A glutamate sits at the heart of this site on the KinB signaling pathway activation protein, on a helical surface where leucines and isoleucines lie among acidic side chains and arginines. Facing it is a minibinder of 92 residues, which meets the target with its third and fourth helices. All structures and outcomes described here are model predictions, and none is an experimental measurement.

Target sequence: MNVIVSLQEKQKEKQLKYERKMLRELSLKTLRSNIRDAFDMQELHRQYEDYCIELGIESYLLGARYSKFGYYGESFFDVKYRALEEEQQLTEMLFHFLASMAMREIESKDEEVLYESCQRFISLWWREGYEKGERRYRLKLH

Starting binder sequence: SEEDDRRMDEVVREGVAEIRRRVEAGLSPEAIERTVEIIRSVVSFLAEFGEQAFNFAISFFIQLRRLFKDRGSDELIIALTGEFVDFVDSLQ

Predicted structure:
């Protein structure tokens, strides 16, 4: 029995296609280098690095998804404000994970530094996705 | 070759479909373990094709990432991400 593809499923396929193209432009080398600089983690904690990579990818794809608003004329900061809650959720997920994994060795003042590092990391990769996504939208009009 | 592309496309499609069935049936420890085994099997197969497999590996990763996020499984997302990173590293 053939399943008729709904309009919603066609839109989901287009989203996945866009994400694949955006992910092809993501430098995993740069992402890993940024993680090591931002969090100063021992490489013995491969699971830490993998989770940071995943949330970096999530932030990158989030920025790419929002880039259409910049293409339509909104400023970077206005578009970032639209995504504020989603960005904060990613920041808190990353912070909670890293604090939980490192809590045995971390003091309370180091938690504030960790949160700020998480915030900067998420914001950086959101911007990367946003800028590459906006460029992609501009090229389609030429 | 065209035959290699067809084989990779088939293995990716079948792997995603099998993982979806298992994950949608539940996220028991046994289902998680089996899902990781399937991920490793598909990635190991794709690795044999080197750079030719890159787009197929991207497709596999993106589809499963969406599925695992919808199901709320950080464990599967971490495992998937690790296998994908190892695959990309193998192309260097």
């Amino acid at each position: 029995m053939n399943v008729i593809v709904s309009l919603q499923e066609k839109q989901k396929e287009k989203q996945l296609k866009y994400e694949r193209k955006m992910l092809r432009e993501l430098s995993l080398k740069t992402l890993r280098s940024n993680i090591r600089d931002a969090f100063d983690m021992q490489e013995l904690h491969r699971q830490y690095e993998d989770y940071c990579i995943e949330l970096g990818i999530e932030s990158y794809l989030l920025g790419a998804r929002y880039s259409k608003f910049g293409y339509y004329g909104e400023s970077f900061f206005d578009v970032k404000y639209r995504a504020l809650e989603e960005e904060q959720q990613l920041t808190e997920m990353l912070f909670h994970f890293l604090a939980s994994m490192a809590m045995r060795e971390i003091e309370s003042k180091d938690e504030e530094v960790l949160y700020e590092s998480c915030q900067r990391f998420i914001s950086l990769w959101w911007r990367e996705g946003y800028e590459k996504g906006e460029r992609r939208y501009r090229l389609k009009l030429h | 070759s065209e035959e290699d592309d067809r084989r990779m496309d088939e293995v990716v499609r079948e792997g995603v479909a099998e993982i979806r069935r298992r994950v949608e049936a539940g996220l028991s420890p046994e289902a998680i373990e089996r899902t990781v085994e399937i991920i490793r099997s598909v990635v190991s197969f794709l690795a044999e094709f080197g750079e030719q497999a890159f787009n197929f590996a991207i497709s596999f990763f993106i589809q499963l990432r969406r599925l695992f996020k919808d199901r709320g499984s950080d464990e599967l997302i971490i495992a998937l991400t690790g296998e994908f990173v190892d695959f990309v590293d193998s192309l260097q």

That glutamate is the target's Glu54. Mutations are always in the binder, and each variant is compared with the baseline, the best design up to that point.

Problem: Phe54, in the binder's third helix, rests against the target's Arg24. What follows from changing Phe54 to Leu?

Solution: Predicted binding is stronger, and this variant becomes the baseline. Leu54 has no consistent partner here, and binder Arg66 loses its salt bridge to target Glu19, so the contacts do not explain the gain. Leucine may simply suit the helix better.

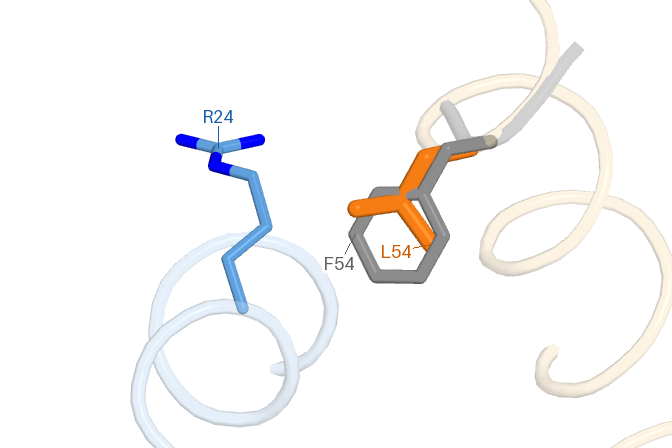
Phe54 to Leu beside target Arg24, with the old side chain in gray, the new one in orange and the target in blue. Each close-up shows one of several predicted models, with close polar atoms joined by dashes; only those that persist from model to model count as bonds in the text.

Problem: Next door, Asn55 only grazes the target's Arg24. How does Asn55 to Asp fare?

Solution: Predicted affinity is about the same, and the baseline stays. Asp55 forms a salt bridge with Arg24, but the attraction may only repay the cost of drawing two charges away from water.

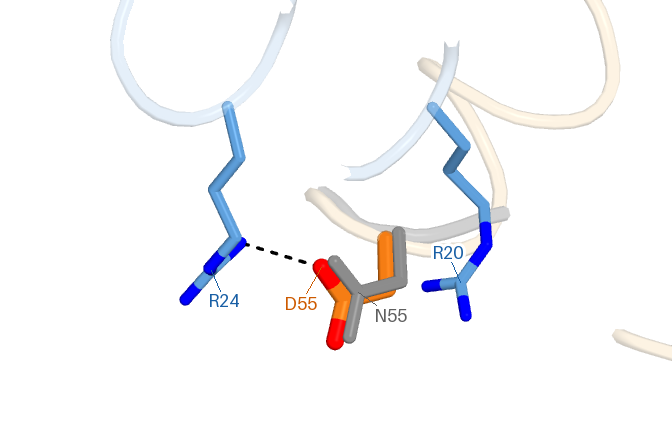
Asn55 to Asp, with target Arg20 and Arg24.

Problem: Asp89, near the end of the fourth helix, makes a salt bridge with target Arg32. What does Asp89 to Tyr do?

Solution: Computed binding goes down sharply, and the binder has no reliable placement on the target. Trading a compact negative charge for a neutral ring probably removes an anchor for this helix.

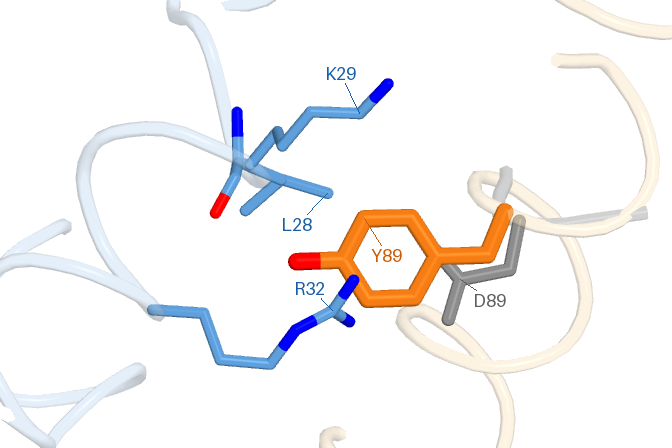
Asp89 to Tyr, overlaid on the baseline pose near target Leu28, Lys29 and Arg32.

Problem: In the third helix, Phe61 lies against target Leu23 and Ile57, while Arg66 brushes target Lys12, Gln15 and Glu19. What comes of Phe61 to Arg together with Arg66 to Asp?

Solution: The pair is predicted to impair binding severely. Arg61 still touches Ile57 and forms a salt bridge with target Glu54, and Asp66 pairs with Lys12, while binder Arg65 stops packing against Glu54. New salt bridges may be poor compensation for putting a charge on a hydrophobic patch, although the two mutations cannot be judged separately.

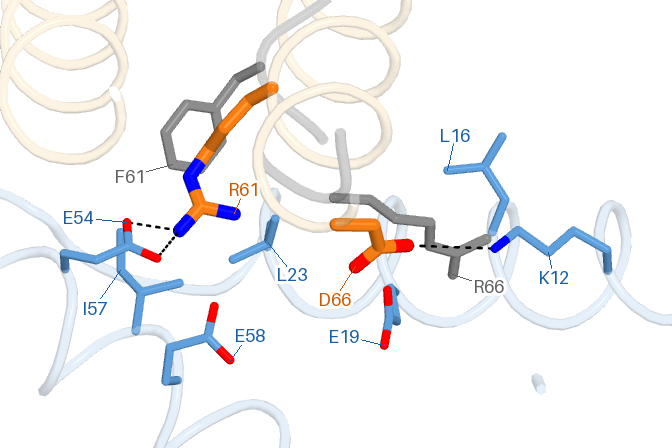
Phe61 to Arg and Arg66 to Asp, with target residues including Lys12, Leu23, Glu54 and Ile57.

Problem: The baseline still has Asp89 paired with target Arg32. What about Asp89 to Pro?

Solution: Predicted affinity is much lower. The binder adopts a different pose, with Pro89 against target Arg46. Proline may disturb the helix, but the loss of the negative charge is a likely cause that it shares with tyrosine.

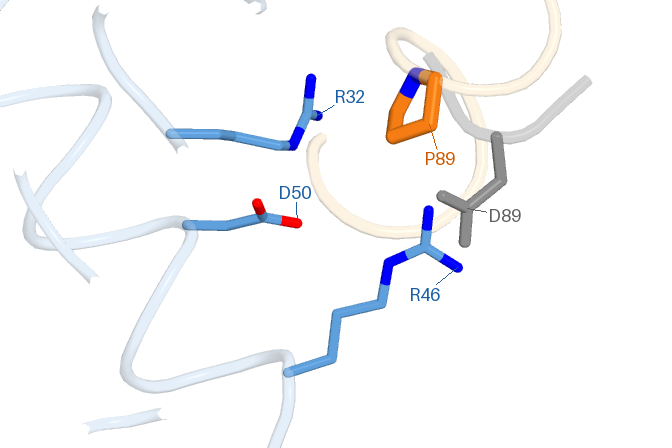
Asp89 to Pro near target Arg32, Arg46 and Asp50, with the baseline overlaid on the variant's pose.

Problem: Ile78, in the fourth helix, nestles against target Gln47 and Tyr51. How does Ile78 to Phe compare?

Solution: This variant is expected to be a far weaker binder. Phe78 touches target Tyr51 and Glu54 but no longer Gln47, and binder Thr81 loses contact with target Ile53. The larger ring plausibly keeps this part of the helix from settling closely.

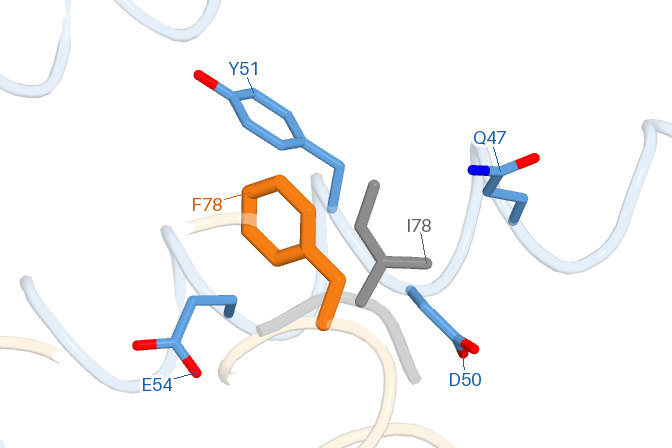
Ile78 to Phe among target Gln47, Asp50, Tyr51 and Glu54.

Problem: Along the third helix, Ile62 contacts target Leu16, Glu19 and Leu23, and Lys69 forms salt bridges with target Glu54 and Glu58. What is the effect of Ile62 to His plus Lys69 to His?

Solution: Predicted binding is far weaker, and no dependable arrangement of the complex emerges. Histidine is more polar than isoleucine and, unlike lysine, mostly uncharged, so hydrophobic packing, charge pairing or both could suffer.

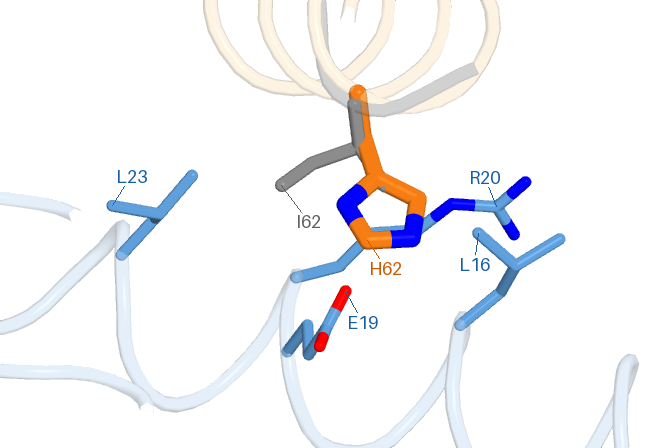
Ile62 to His, overlaid on the baseline pose near target Leu16, Glu19, Arg20 and Leu23.

Problem: With Ile62 on those same partners and Ile78 on target Gln47 and Tyr51, what happens with Ile62 to Phe and Ile78 to Tyr?

Solution: Computed binding goes down a long way. The binder shifts, Phe62 loses target Leu23, and Tyr78 keeps only Tyr51. Rings may fit poorly where branched side chains sat. That agrees with the earlier result at position 78, but leaves the share of Phe62 unknown.

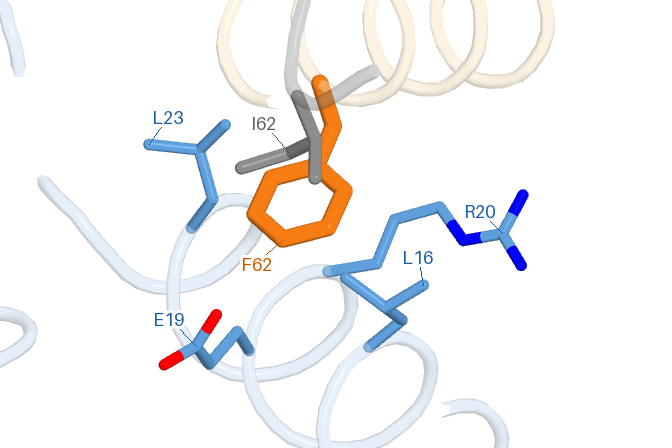
Ile62 to Phe, with target Leu16, Glu19, Arg20 and Leu23.

Problem: Val88, late in the fourth helix, leans on target Leu28. Where does Val88 to Phe lead?

Solution: Predicted affinity is lower. Phe88 still meets Leu28 and binder Arg66 regains its bridge to target Glu19, but binder Ile78 loses target Gln47. The added bulk may nudge the helix enough to loosen packing several turns away.

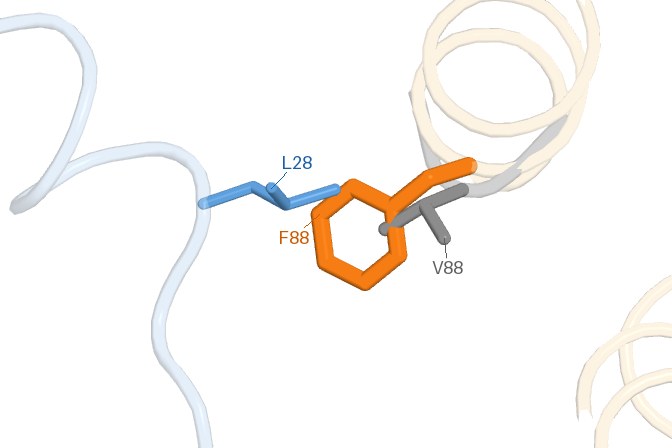
Val88 to Phe beside target Leu28.

Problem: In the third helix, Ser59 hydrogen-bonds to target Arg20, and Phe61 covers target Leu23 and Ile57. What results from Ser59 to Arg with Phe61 to Asp?

Solution: Together they are predicted to impair binding greatly, leaving the binder's position uncertain. Arg59 would bring a positive charge toward Arg20, and Asp61 a negative one onto hydrophobic side chains. Either could be responsible.

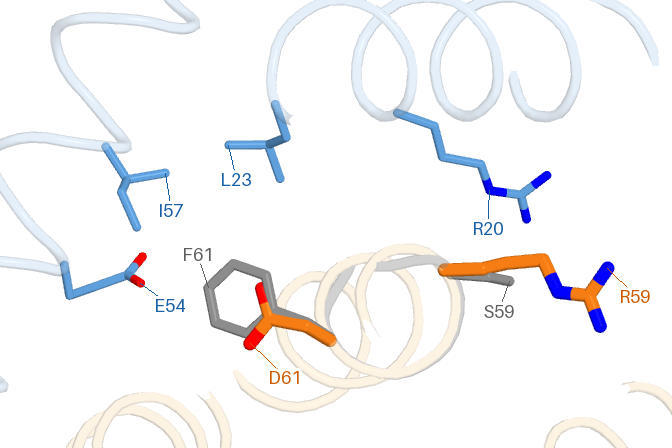
Ser59 to Arg and Phe61 to Asp, overlaid on the baseline pose with target Arg20, Leu23, Glu54 and Ile57.

Problem: Thr81, midway along the fourth helix, sits against target Ile53, with acidic target residues nearby. How does Thr81 to Lys turn out?

Solution: Predicted binding is much weaker, with no trustworthy pose. Despite the acids around it, this position probably has too little room for a long, charged side chain.

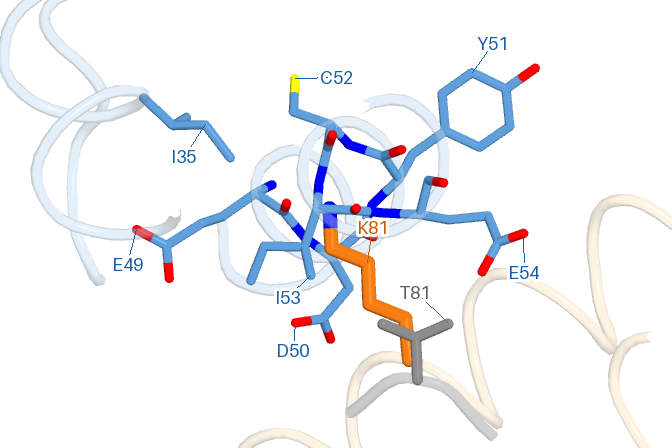
Thr81 to Lys, overlaid on the baseline pose with target residues including Asp50, Ile53 and Glu54.

Problem: The next residue, Gly82, hydrogen-bonds through its backbone to target Arg46. What does Gly82 to Tyr change?

Solution: Computed binding goes down steeply, and the binder cannot be placed with confidence. Glycine's lack of a side chain likely allows a close approach that tyrosine blocks.

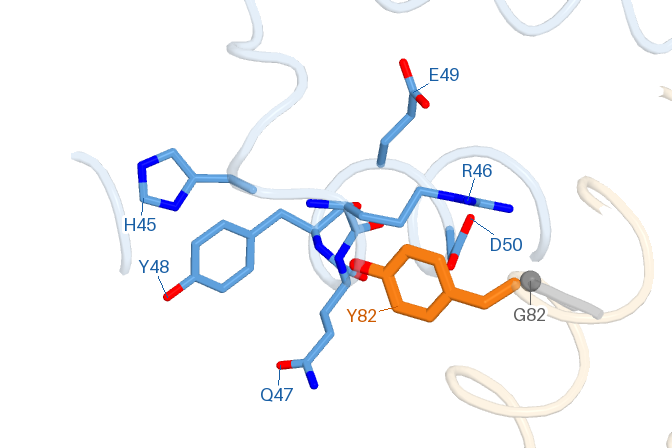
Gly82 to Tyr, overlaid on the baseline pose beside target His45 through Asp50.

Problem: Lys69, toward the end of the third helix, bridges to target Glu54 and Glu58 and also lies against the latter. What is the outcome of Lys69 to Arg?

Solution: The mutation is predicted to improve binding and joins Leu54 in the baseline. Arg69 keeps both salt bridges and reaches target Met93. Nearby, binder Arg65 gives up its bridge to Glu54, both it and binder Arg66 pair with target Glu19, and binder Asn55 meets target Arg20. Arginine's longer reach and broader charged tip probably suit this acidic patch.

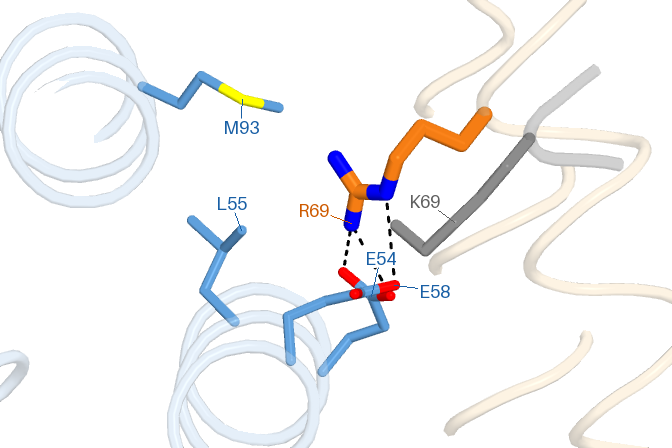
Lys69 to Arg, with target Glu54, Leu55, Glu58 and Met93.

Problem: In this baseline, Gly82 retains its backbone hydrogen bond to target Arg46. How does Gly82 to Tyr behave here?

Solution: Again, predicted affinity is far lower. The binder shifts and Tyr82 finds no lasting partner. Binder Asp9 and Phe56 now meet target Arg20, but binder Ile58 loses target Arg20 and Arg24, and binder Asn55 loses its hydrogen bond to Arg24. Crowding at position 82 would account for both results.

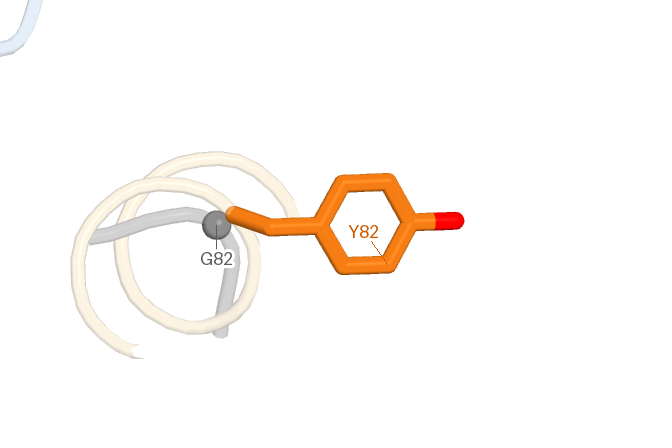
Gly82 to Tyr, with the baseline overlaid on the variant's pose.

Problem: Arg66, in the third helix, now has a salt bridge to target Glu19. What follows from Arg66 to Met?

Solution: Computed binding is essentially unchanged, so the baseline keeps arginine. Met66 only skims target Leu16 and Glu19, which suggests that this bridge contributes little.

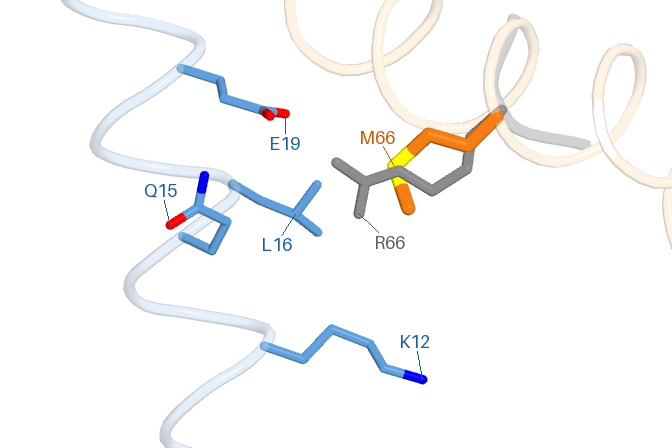
Arg66 to Met near target Lys12, Gln15, Leu16 and Glu19.

Problem: Asn55 touches target Arg20 and Arg24, hydrogen-bonding to the latter, and binder Arg65 pairs with target Glu19 and Glu58. What do Asn55 to Asp and Arg65 to Ser do together?

Solution: Predicted affinity is higher, and both mutations enter the baseline. Asp55 stays against Arg20 and forms a salt bridge with Arg24. Ser65 and binder Phe61 contact target Glu54, binder Ile62 trades target Arg20 for Leu61, and binder Arg66 takes over the bridge to Glu58. The small serine may let the helix sit closer. Asp55 alone makes little difference on an earlier baseline, but neither mutation is isolated on this one, so the credit belongs to the pair.

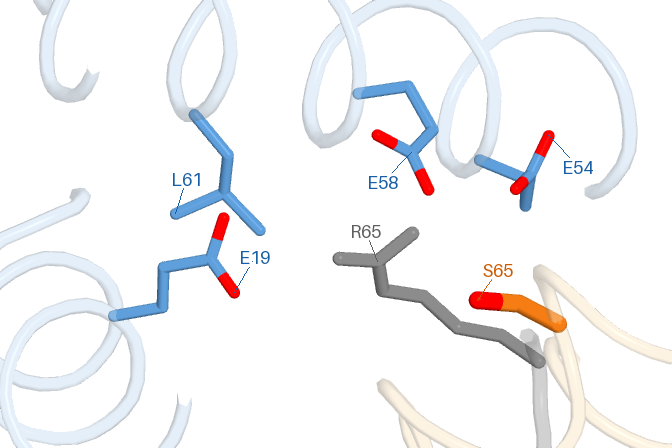
Arg65 to Ser, with target Glu19, Glu54, Glu58 and Leu61.

Problem: Phe61 now spans target Leu23, Glu54 and Ile57, and Val88 remains on target Leu28. How do Phe61 to Val and Val88 to Leu fare?

Solution: The variant is expected to be a weaker binder and is set aside. Leu88 keeps Leu28, but Val61 makes no persistent contact. Binder Ser65 loses target Glu54, although binder Thr81 gains it. Valine is probably too short to replace the ring, though extra bulk at position 88 may also contribute.

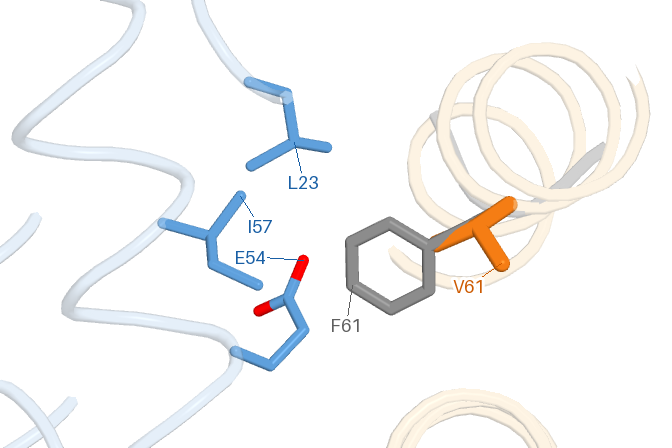
Phe61 to Val, with target Leu23, Glu54 and Ile57.

The best design overall carries Phe54 to Leu, Asn55 to Asp, Arg65 to Ser and Lys69 to Arg, and its predicted binding is far stronger than that of the starting binder.

Final binder sequence: SEEDDRRMDEVVREGVAEIRRRVEAGLSPEAIERTVEIIRSVVSFLAEFGEQALDFAISFFIQLSRLFRDRGSDELIIALTGEFVDFVDSLQ

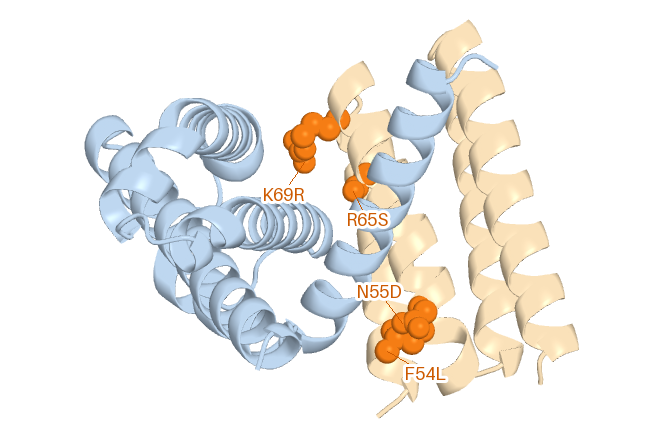
The whole final complex, with the target in pale blue, the binder in pale orange and side chains that differ from the start as orange spheres.

Against this target, the predictions favor closely fitted hydrophobic contacts flanked by complementary charges. On the binder's third helix, that means an aromatic Phe61 over target Leu23 and Ile57, supported by the binder's branched Ile58 and Ile62. Arginine does best at binder position 69, beside target Glu54 and Met93. Leucine is preferred to phenylalanine at binder position 54, and an acidic Asp55 with a small Ser65 is favored as a pair, while position 66 tolerates methionine in the one setting tried.

On the fourth helix, the predictions favor compact residues: Ile78 against target Gln47 and Tyr51, Thr81 on target Ile53, Gly82 beside target Arg46, Val88 on target Leu28, and a negative Asp89 for target Arg32. They argue against rings at binder positions 78, 82 and 88, lysine at 81 and loss of the acid at 89, and, less directly, against charged or small residues at 61. An added salt bridge is no guarantee of higher predicted affinity, particularly when it comes at the expense of packing.